Nanobody design against an acyl carrier protein from Eubacteriaceae

Target sequence: MDTFEKIKGIILDHLDVKEEDITLNADLMEDIGADSLDIAEIIMAIEEEFNIELNEEDIEKMKTIKDLVEYLEK

Starting nanobody: QVQLQESGGGLVQAGGSLRLSCAASGNSYRIVDQGWYRQAPGKEREFVASIALFGTTEYADSVKGRFTISRDNAKNTVYLQMNSLKPEDTAVYYCAVLVLDRGRRGTSETYWGQGTQVTVSS

Modelled complex:
């Protein structure tokens, strides 16, 4: 399963949103409507799935799902 | 458990400045929101400022333009720069953090500091 599909699955598990709204260019707060708590929960789920730890400095630079995919694929 | 250590309070003349610091310690947490609240004698605790995970800041109307919240993620420390202080700003200032527990996924808690006194004399 590619990186984007894994992230989409995690978002669907944590938010009541339409799968069609989850796109690479979607802003997690502006377009999907996640609040800070939702985002923190999704980030922790992603850290678990990819066995990594994301620091707050890097998280502050990420606005879209594409930003996150690119970070994880580096 | 998260422990918060506030510092930087004191006595200052009106028009002066103070910088409050709140250092968070502990492990196995993701910080979600960090902020400052204050409580003057005989009043309820009120919101002052907050900074969210993505860096978005929010301020009470009474402090906009005078107070600035910031943080140093490397030190797990949040700051409140208070300029143009007024006697009305006199209060005990409390640091607060909302965290998610890394060991108990899906559990959130708010932790409060002990408070630091800020007194603004006319």
């Amino acid at each position: 399963m590619d990186t984007f599909e894994k992230i989409k699955g995690i978002i669907l598990d944590h938010l009541d949103v339409k799968e069609e709204d989850i796109t690479l260019n979607a802003d997690l707060m502006e377009d999907i409507g996640a609040d800070s708590l939702d985002i923190a929960e999704i980030i922790m789920a992603i850290e678990e799935e990819f066995n990594i730890e994301l620091n707050e400095e890097d998280i502050e630079k990420m606005k879209t799902i594409k930003d996150l995919v690119e970070y994880l694929e580096k | 458990q998260v422990q918060l250590q506030e510092s930087g309070g004191g006595l200052v003349q009106a028009g002066g400045s103070l910088r409050l610091s709140c250092a968070a310690s502990g492990n196995s947490y993701r910080i979600v929101d960090q902020g400052w609240y204050r409580q003057a004698p005989g009043k309820e605790r009120e919101f002052v400022a907050s900074i969210a995970l993505f860096g978005t800041t929010e301020y009470a109307d009474s402090v906009k333009g005078r107070f600035t919240i910031s943080r140093d993620n490397a030190k797990n420390t949040v700051y409140l720069q208070m300029n143009s202080l007024k006697p009305e700003d006199t209060a005990v200032y409390y640091c607060a953090v909302l965290v998610l527990d890394r060991g108990r996924r899906g559990t959130s808690e708010t932790y409060w500091g002990q408070g630091t006194q800020v007194t603004v004399s006319s």

The site on the target is mostly helical. A hydrophobic patch of Met29, Leu37, Ile39, Ala40, Ile43, Met44 and Ile59 is bordered by acidic residues, including Glu47, Glu48, Glu53, Glu56 and Glu60. Residues are numbered sequentially along each chain, not by an antibody scheme.

Nothing here is measured: the structures are predicted, and each outcome comes from comparing modelled interfaces. Every round changes the nanobody's parent sequence, meaning the best design up to that point.

Round 1 puts tyrosine in place of Phe54 and valine in place of Thr56, both in CDR2. Phe54 rests against target Met29, Ile39 and Ile59, while Thr56 has no lasting contact. The result is a predicted gain, and this becomes the parent sequence. Tyr54 trades target Ile59 for Glu60, Met62 and Lys63 and hydrogen bonds with the Glu60 and Met62 backbone. Val56 makes no lasting contact here, so tyrosine is the likelier contributor, though it is not tested alone.

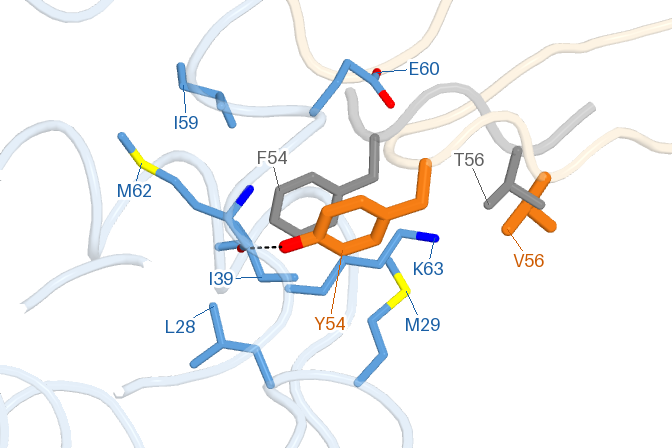
Tyrosine in place of Phe54 and valine in place of Thr56, with old side chains gray, new ones orange and target residues, including Met29, Glu60 and Met62, blue. Here and below, any dashes link polar atoms that lie close in one sampled model; the text counts only contacts that most of the models share.

Round 2 tries isoleucine in place of Leu53, which touches target Ile39 and Ile59, and tryptophan in place of Leu100, which lies in CDR3 against target Ala40, Glu41 and Met44. Predicted affinity is lower. The complex cannot be modelled reliably. Tryptophan may be too bulky for that helix face, but the two changes are not separated.

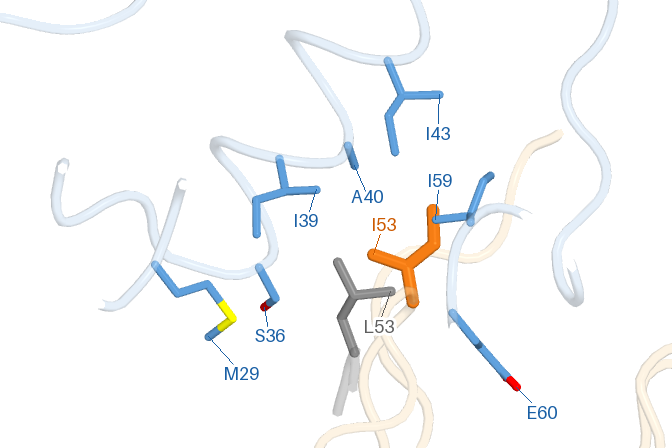
Isoleucine in place of Leu53, with target Ile39, Ala40 and Ile59.

Round 3 has isoleucine in place of Arg30 in CDR1. The arginine lies across target Ala40 and Met44, forms salt bridges with Glu47 and Glu56, and hydrogen bonds to the target's Leu54 backbone. The variant is expected to be a much stronger binder and becomes the parent sequence. Ile30 keeps Ala40 and Met44 and adds Ile43 and Ile59, while the neighbouring Ile31 gains a backbone hydrogen bond with target Glu56. Filling this hydrophobic spot appears to be worth more than the salt bridges.

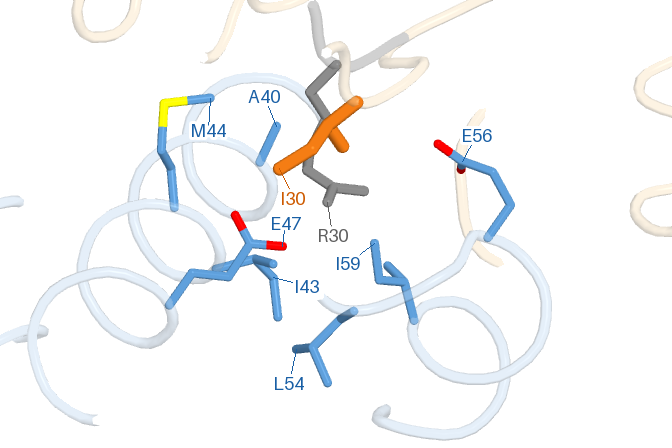
Isoleucine in place of Arg30, with target Ala40, Ile43, Met44 and Ile59.

Round 4 combines isoleucine in place of Val32, which touches target Ser36 and Leu37, with lysine in place of Leu53, now against target Ser36 and Ile39. A large predicted loss follows. Ile32 keeps the same partners, but Lys53 leaves the patch for a salt bridge with target Glu56, and the nanobody's Ile31 and Tyr54 lose backbone hydrogen bonds to Glu56 and Glu60. The new charge is the likelier cause.

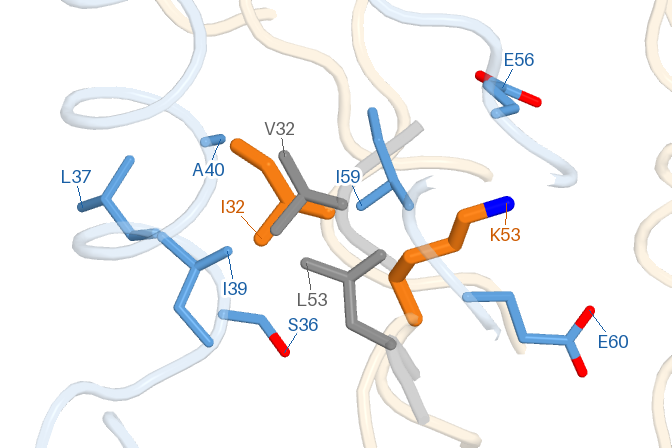
Lysine in place of Leu53 and isoleucine in place of Val32, with target Ser36, Leu37, Ile39 and Glu56.

Round 5 uses leucine in place of Tyr54, whose contacts run from target Met29 to Lys63, and serine in place of Gly106, which grazes target Met44. This design is expected to be a weaker binder. Leu54 still covers Met29 and Ile39 but loses the hydrogen bonds to Glu60 and Met62, forming one with Lys63 instead. Ser106 has no lasting contact, and Ile31 lets go of target Glu56. The missing tyrosine contacts may explain the loss.

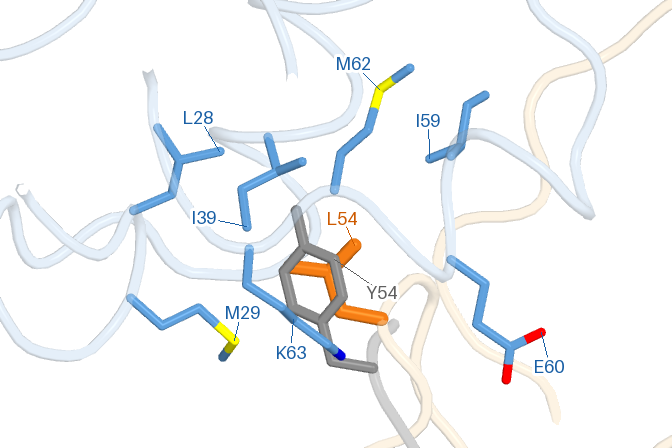
Leucine in place of Tyr54, with target Met29, Ile39 and Lys63.

Round 6 again has leucine in place of Tyr54, this time with phenylalanine in place of Tyr29, which only brushes target Glu56. Predicted affinity drops. Phe29 stays peripheral, while Leu54 gives up the same hydrogen bonds as before, pointing to position 54 as the cause.

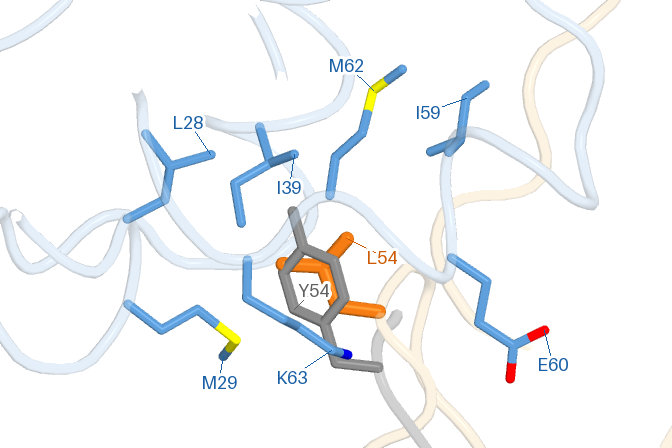
Leucine in place of Tyr54, with target Ile59, Glu60 and Met62.

Round 7 brings leucine in place of Ile30, tyrosine in place of Leu53 and tyrosine in place of Arg102. The first two old residues sit on the hydrophobic patch. Arg102, in CDR3, touches target Met44, forms salt bridges with Glu47 and Glu53, and hydrogen bonds to the target's Leu54 backbone. The predicted loss is large. No dependable binding arrangement emerges, and with three contact residues altered, none can be singled out.

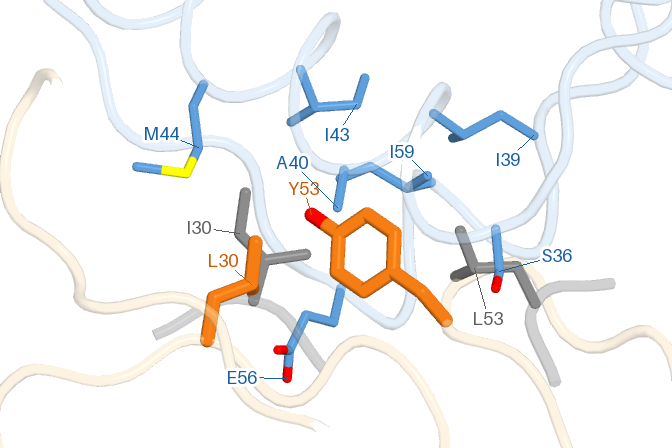
Tyrosine in place of Leu53 and leucine in place of Ile30, with target Ile39, Ala40 and Ile43.

Round 8 tests only phenylalanine in place of Tyr29, at the fringe near target Glu56. Predicted affinity is essentially unchanged. The contact remains marginal, which supports attributing the round 6 loss to the nanobody's Leu54.

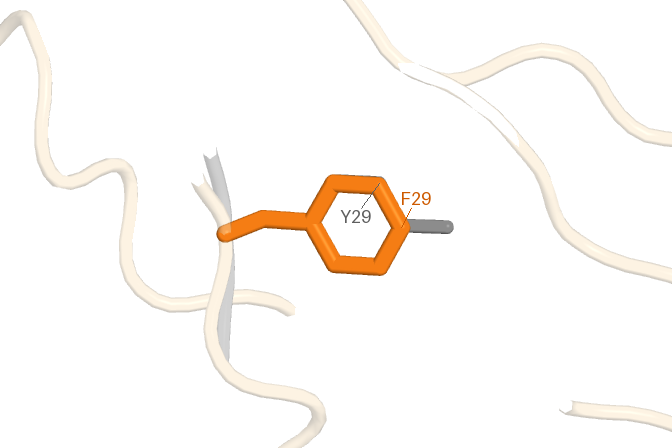
Phenylalanine in place of Tyr29, with no target residue near enough to draw.

Round 9 puts tyrosine in place of Leu98, a CDR3 residue with no lasting target contact. The variant is expected to bind about as well as the parent sequence, which is kept. The ring just reaches target Leu37, apparently too lightly to matter.

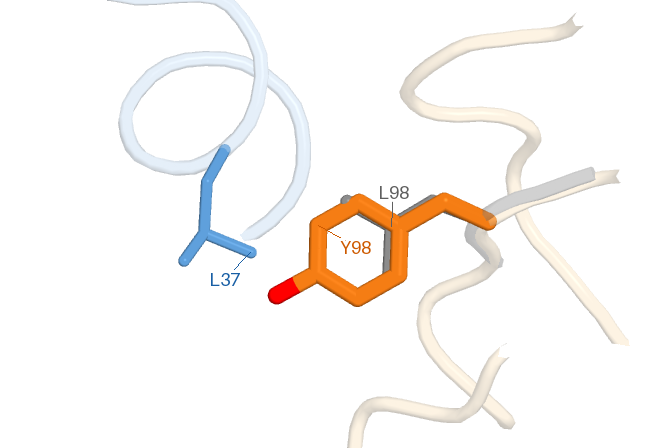
Tyrosine in place of Leu98, with target Leu37.

Round 10 tries glutamate in place of Asp101, which skims target Met44. There is no clear predicted gain or loss. The longer side chain has the same charge and the same faint contact.

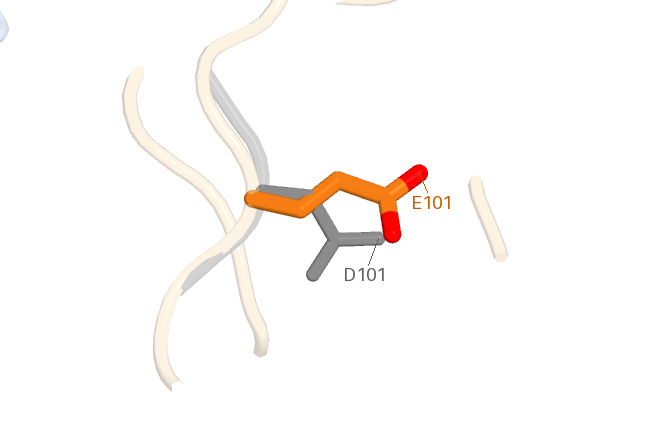
Glutamate in place of Asp101, with no target residue near enough to draw.

Round 11 has lysine in place of Tyr54, whose ring touches target Met29, Ile39, Glu60, Met62 and Lys63. A weaker binder is expected. Lys54 hydrogen bonds to the backbone of target Ile59, Glu60 and Met62, but its nonpolar contacts shrink to Met29 and Ile59. Hydrogen bonds alone evidently do not make up for the ring's coverage, notably of Ile39.

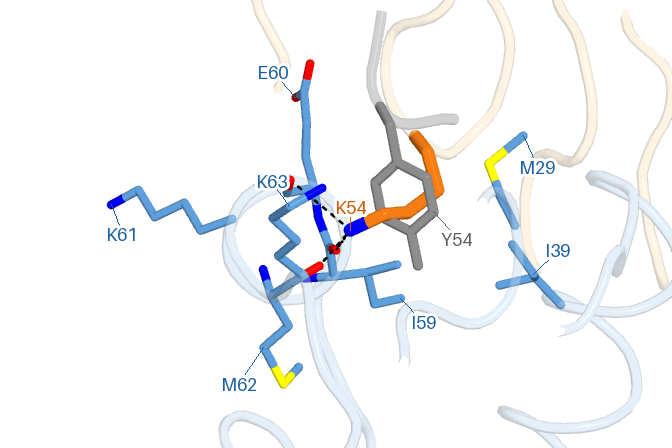
Lysine in place of Tyr54, with target Met29, Ile59, Glu60 and Met62.

Round 12 pairs valine in place of Ile31, which contacts target Glu56, with glycine in place of Leu100, which covers target Ala40, Glu41 and Met44. Predicted affinity is lower. Val31 preserves its contacts, whereas Gly100 hardly reaches Met44. The nanobody's Arg105 gains contacts with target Glu41, Met44 and Ala45, but Arg102 loses its bridge to Glu53. Removing the leucine side chain is the probable cost.

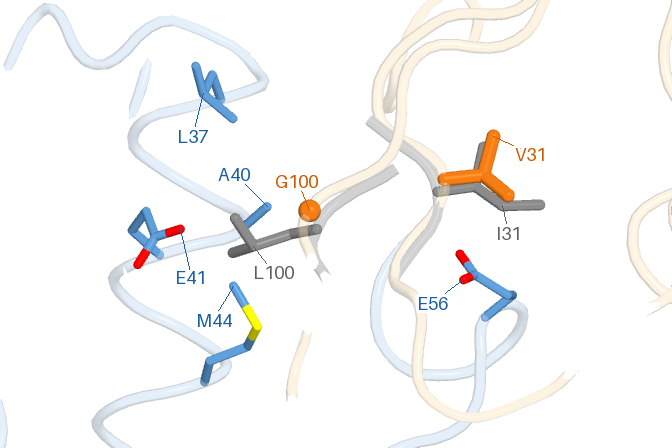
Glycine in place of Leu100 and valine in place of Ile31, with target Ala40, Glu41, Met44 and Glu56.

Round 13 uses valine in place of Asp101, in slight contact with target Met44, and tyrosine in place of Arg102, the partner of target Glu47 and Glu53. The design is expected to be a far weaker binder. Val101 remains marginal. Tyr102 touches Met44 and hydrogen bonds to Glu47, but both salt bridges and the bond to the target's Leu54 backbone disappear. This acidic corner seems to need the positive charge.

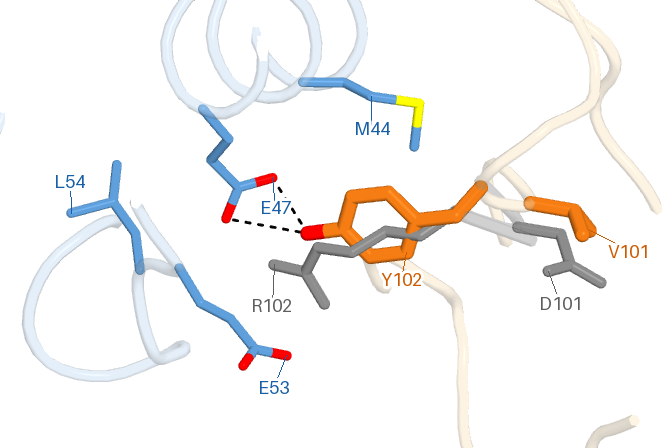
Tyrosine in place of Arg102 and valine in place of Asp101, with target Met44, Glu47 and Glu53.

Round 14 brings isoleucine in place of Leu53, serine in place of Gly55 and serine in place of Asp101. Leu53 touches target Ser36 and Ile39, while Gly55 and Asp101 only graze Glu60 and Met44, respectively. Predicted affinity is higher, and all three changes enter the parent sequence. Ile53 adds target Ala40, Ser55 hydrogen bonds to Glu60 through both backbone and side chain, and Ser101 removes a negative charge near an acidic target. Any of these could help. That Ile53 is tolerated here casts suspicion on the tryptophan in round 2.

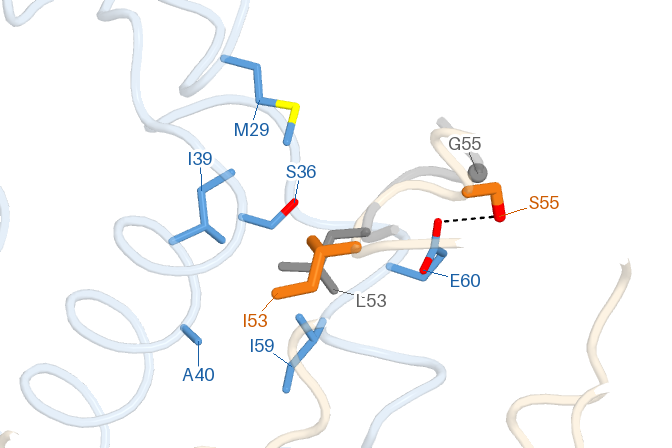
Isoleucine in place of Leu53 and serine in place of Gly55, with target Ile39, Ala40 and Glu60.

Round 15 combines threonine in place of Val32, aspartate in place of Tyr54 and glycine in place of Arg102. The old residues engage target Ser36 and Leu37, the surface around Met29, and the Glu47 and Glu53 pair, respectively. Predicted affinity falls sharply. The complex has no trustworthy model, plausibly because all three loops lose a contact residue and the nanobody becomes more negative.

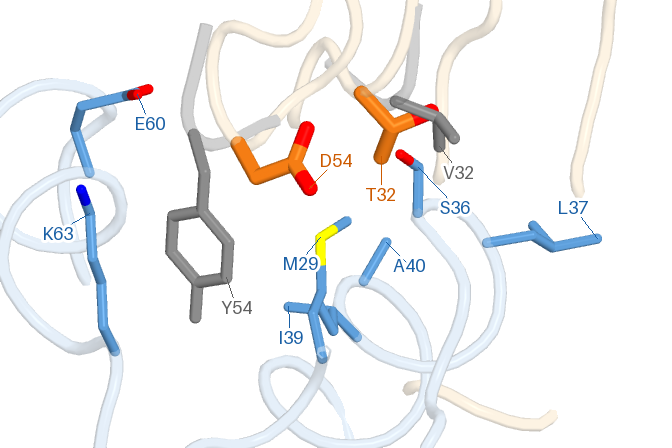
Aspartate in place of Tyr54 and threonine in place of Val32, overlaid on the parent's pose, with target Met29, Leu37 and Glu60.

Round 16 tries arginine in place of Asn27, phenylalanine in place of Tyr54 and phenylalanine in place of Leu100. Asn27 has no lasting contact, Tyr54 hydrogen bonds to target Glu60 and Met62, and Leu100 lies on target Ala40, Glu41 and Met44. The outcome is a large predicted loss. Arg27 stays unengaged, Phe54 loses the hydrogen bond to Met62, and Phe100 adds Leu37. These modest differences do not explain so large a drop.

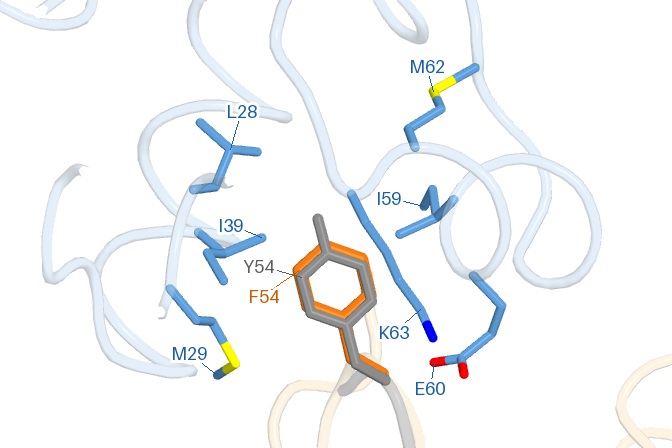
Phenylalanine in place of Tyr54, with target Met29, Ile39 and Met62.

Round 17 has methionine in place of Ile30, now on target Ala40, Ile43 and Met44, and methionine in place of Val32, on target Ser36 and Leu37. A much weaker binder is expected. Met30 adds Ile59 and Met32 swaps Ser36 for Ala40, while the nanobody's Ile53 loses Ala40 and its Val56 loses a contact it has acquired with target Met29. Long, flexible side chains may fit here less well than compact, branched ones.

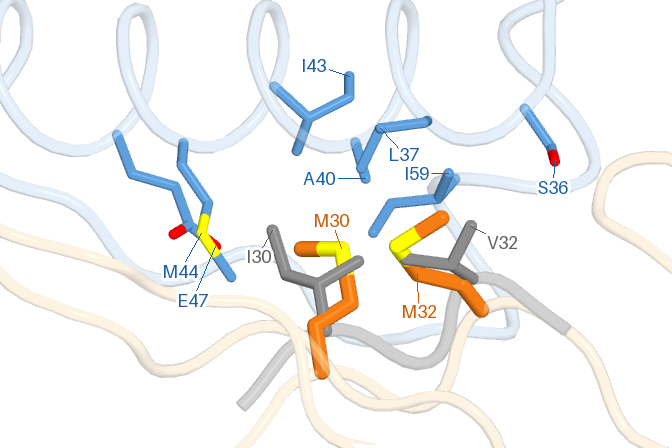
Methionine in place of both Ile30 and Val32, with target Leu37, Ala40, Ile43 and Ile59.

Round 18 uses methionine in place of Gln34, leucine in place of Tyr54 and threonine in place of Glu109. Of the old residues, only Tyr54 steadily touches the target, from Met29 to Lys63. Predicted affinity is about level, and the parent sequence stays. Met34 and Thr109 are unengaged. Leu54 loses target Met62 and Lys63 but, unlike in rounds 5 and 6, keeps the backbone hydrogen bond with Glu60. The neighbouring Ser55 may help hold the loop, or the other changes may offset a loss.

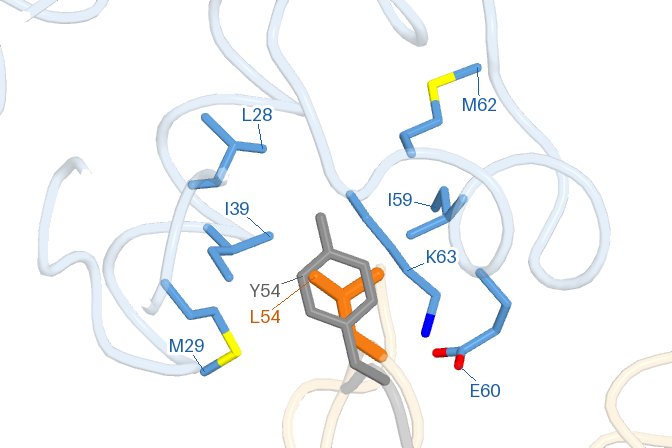
Leucine in place of Tyr54, with target Met29, Ile39 and Glu60.

The best design overall comes from round 14 and carries Ile30, Ile53, Tyr54, Ser55, Val56 and Ser101. Its interface is modelled with confidence, and it is expected to be a much stronger binder than the starting nanobody.

Final sequence: QVQLQESGGGLVQAGGSLRLSCAASGNSYIIVDQGWYRQAPGKEREFVASIAIYSVTEYADSVKGRFTISRDNAKNTVYLQMNSLKPEDTAVYYCAVLVLSRGRRGTSETYWGQGTQVTVSS

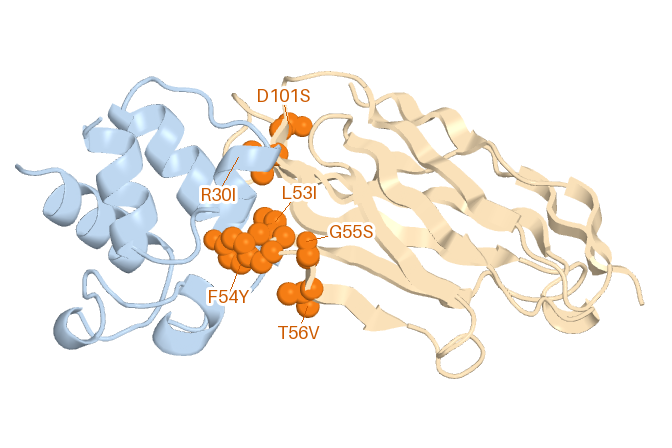
The final complex, with the target pale blue, the nanobody pale orange and side chains that differ from the start as orange spheres.

The predictions favor compact aliphatic side chains over the target's hydrophobic patch: nanobody Ile30 on Ala40, Ile43 and Met44, Val32 by Leu37, Ile53 on Ile39 and Ala40, and Leu100 on Met44. At nanobody position 54 they favor tyrosine, which both covers target Met29 and Ile39 and hydrogen bonds to the backbone, although leucine is tolerated in one background. Polar partners suit the acidic rim, especially nanobody Arg102 for target Glu47 and Glu53, along with Arg105 for Glu48, and Ser55 and framework Arg71 for Glu60.

The predictions argue against positive charge at nanobody positions 30, 53 and 54, despite the acidic target, and against removing it at 102. Designs with glycine or an aromatic ring at 100, or methionine at both 30 and 32, also fare worse, though these changes are seen only in combination. Single changes at the peripheral positions 29, 98 and 101 make little predicted difference.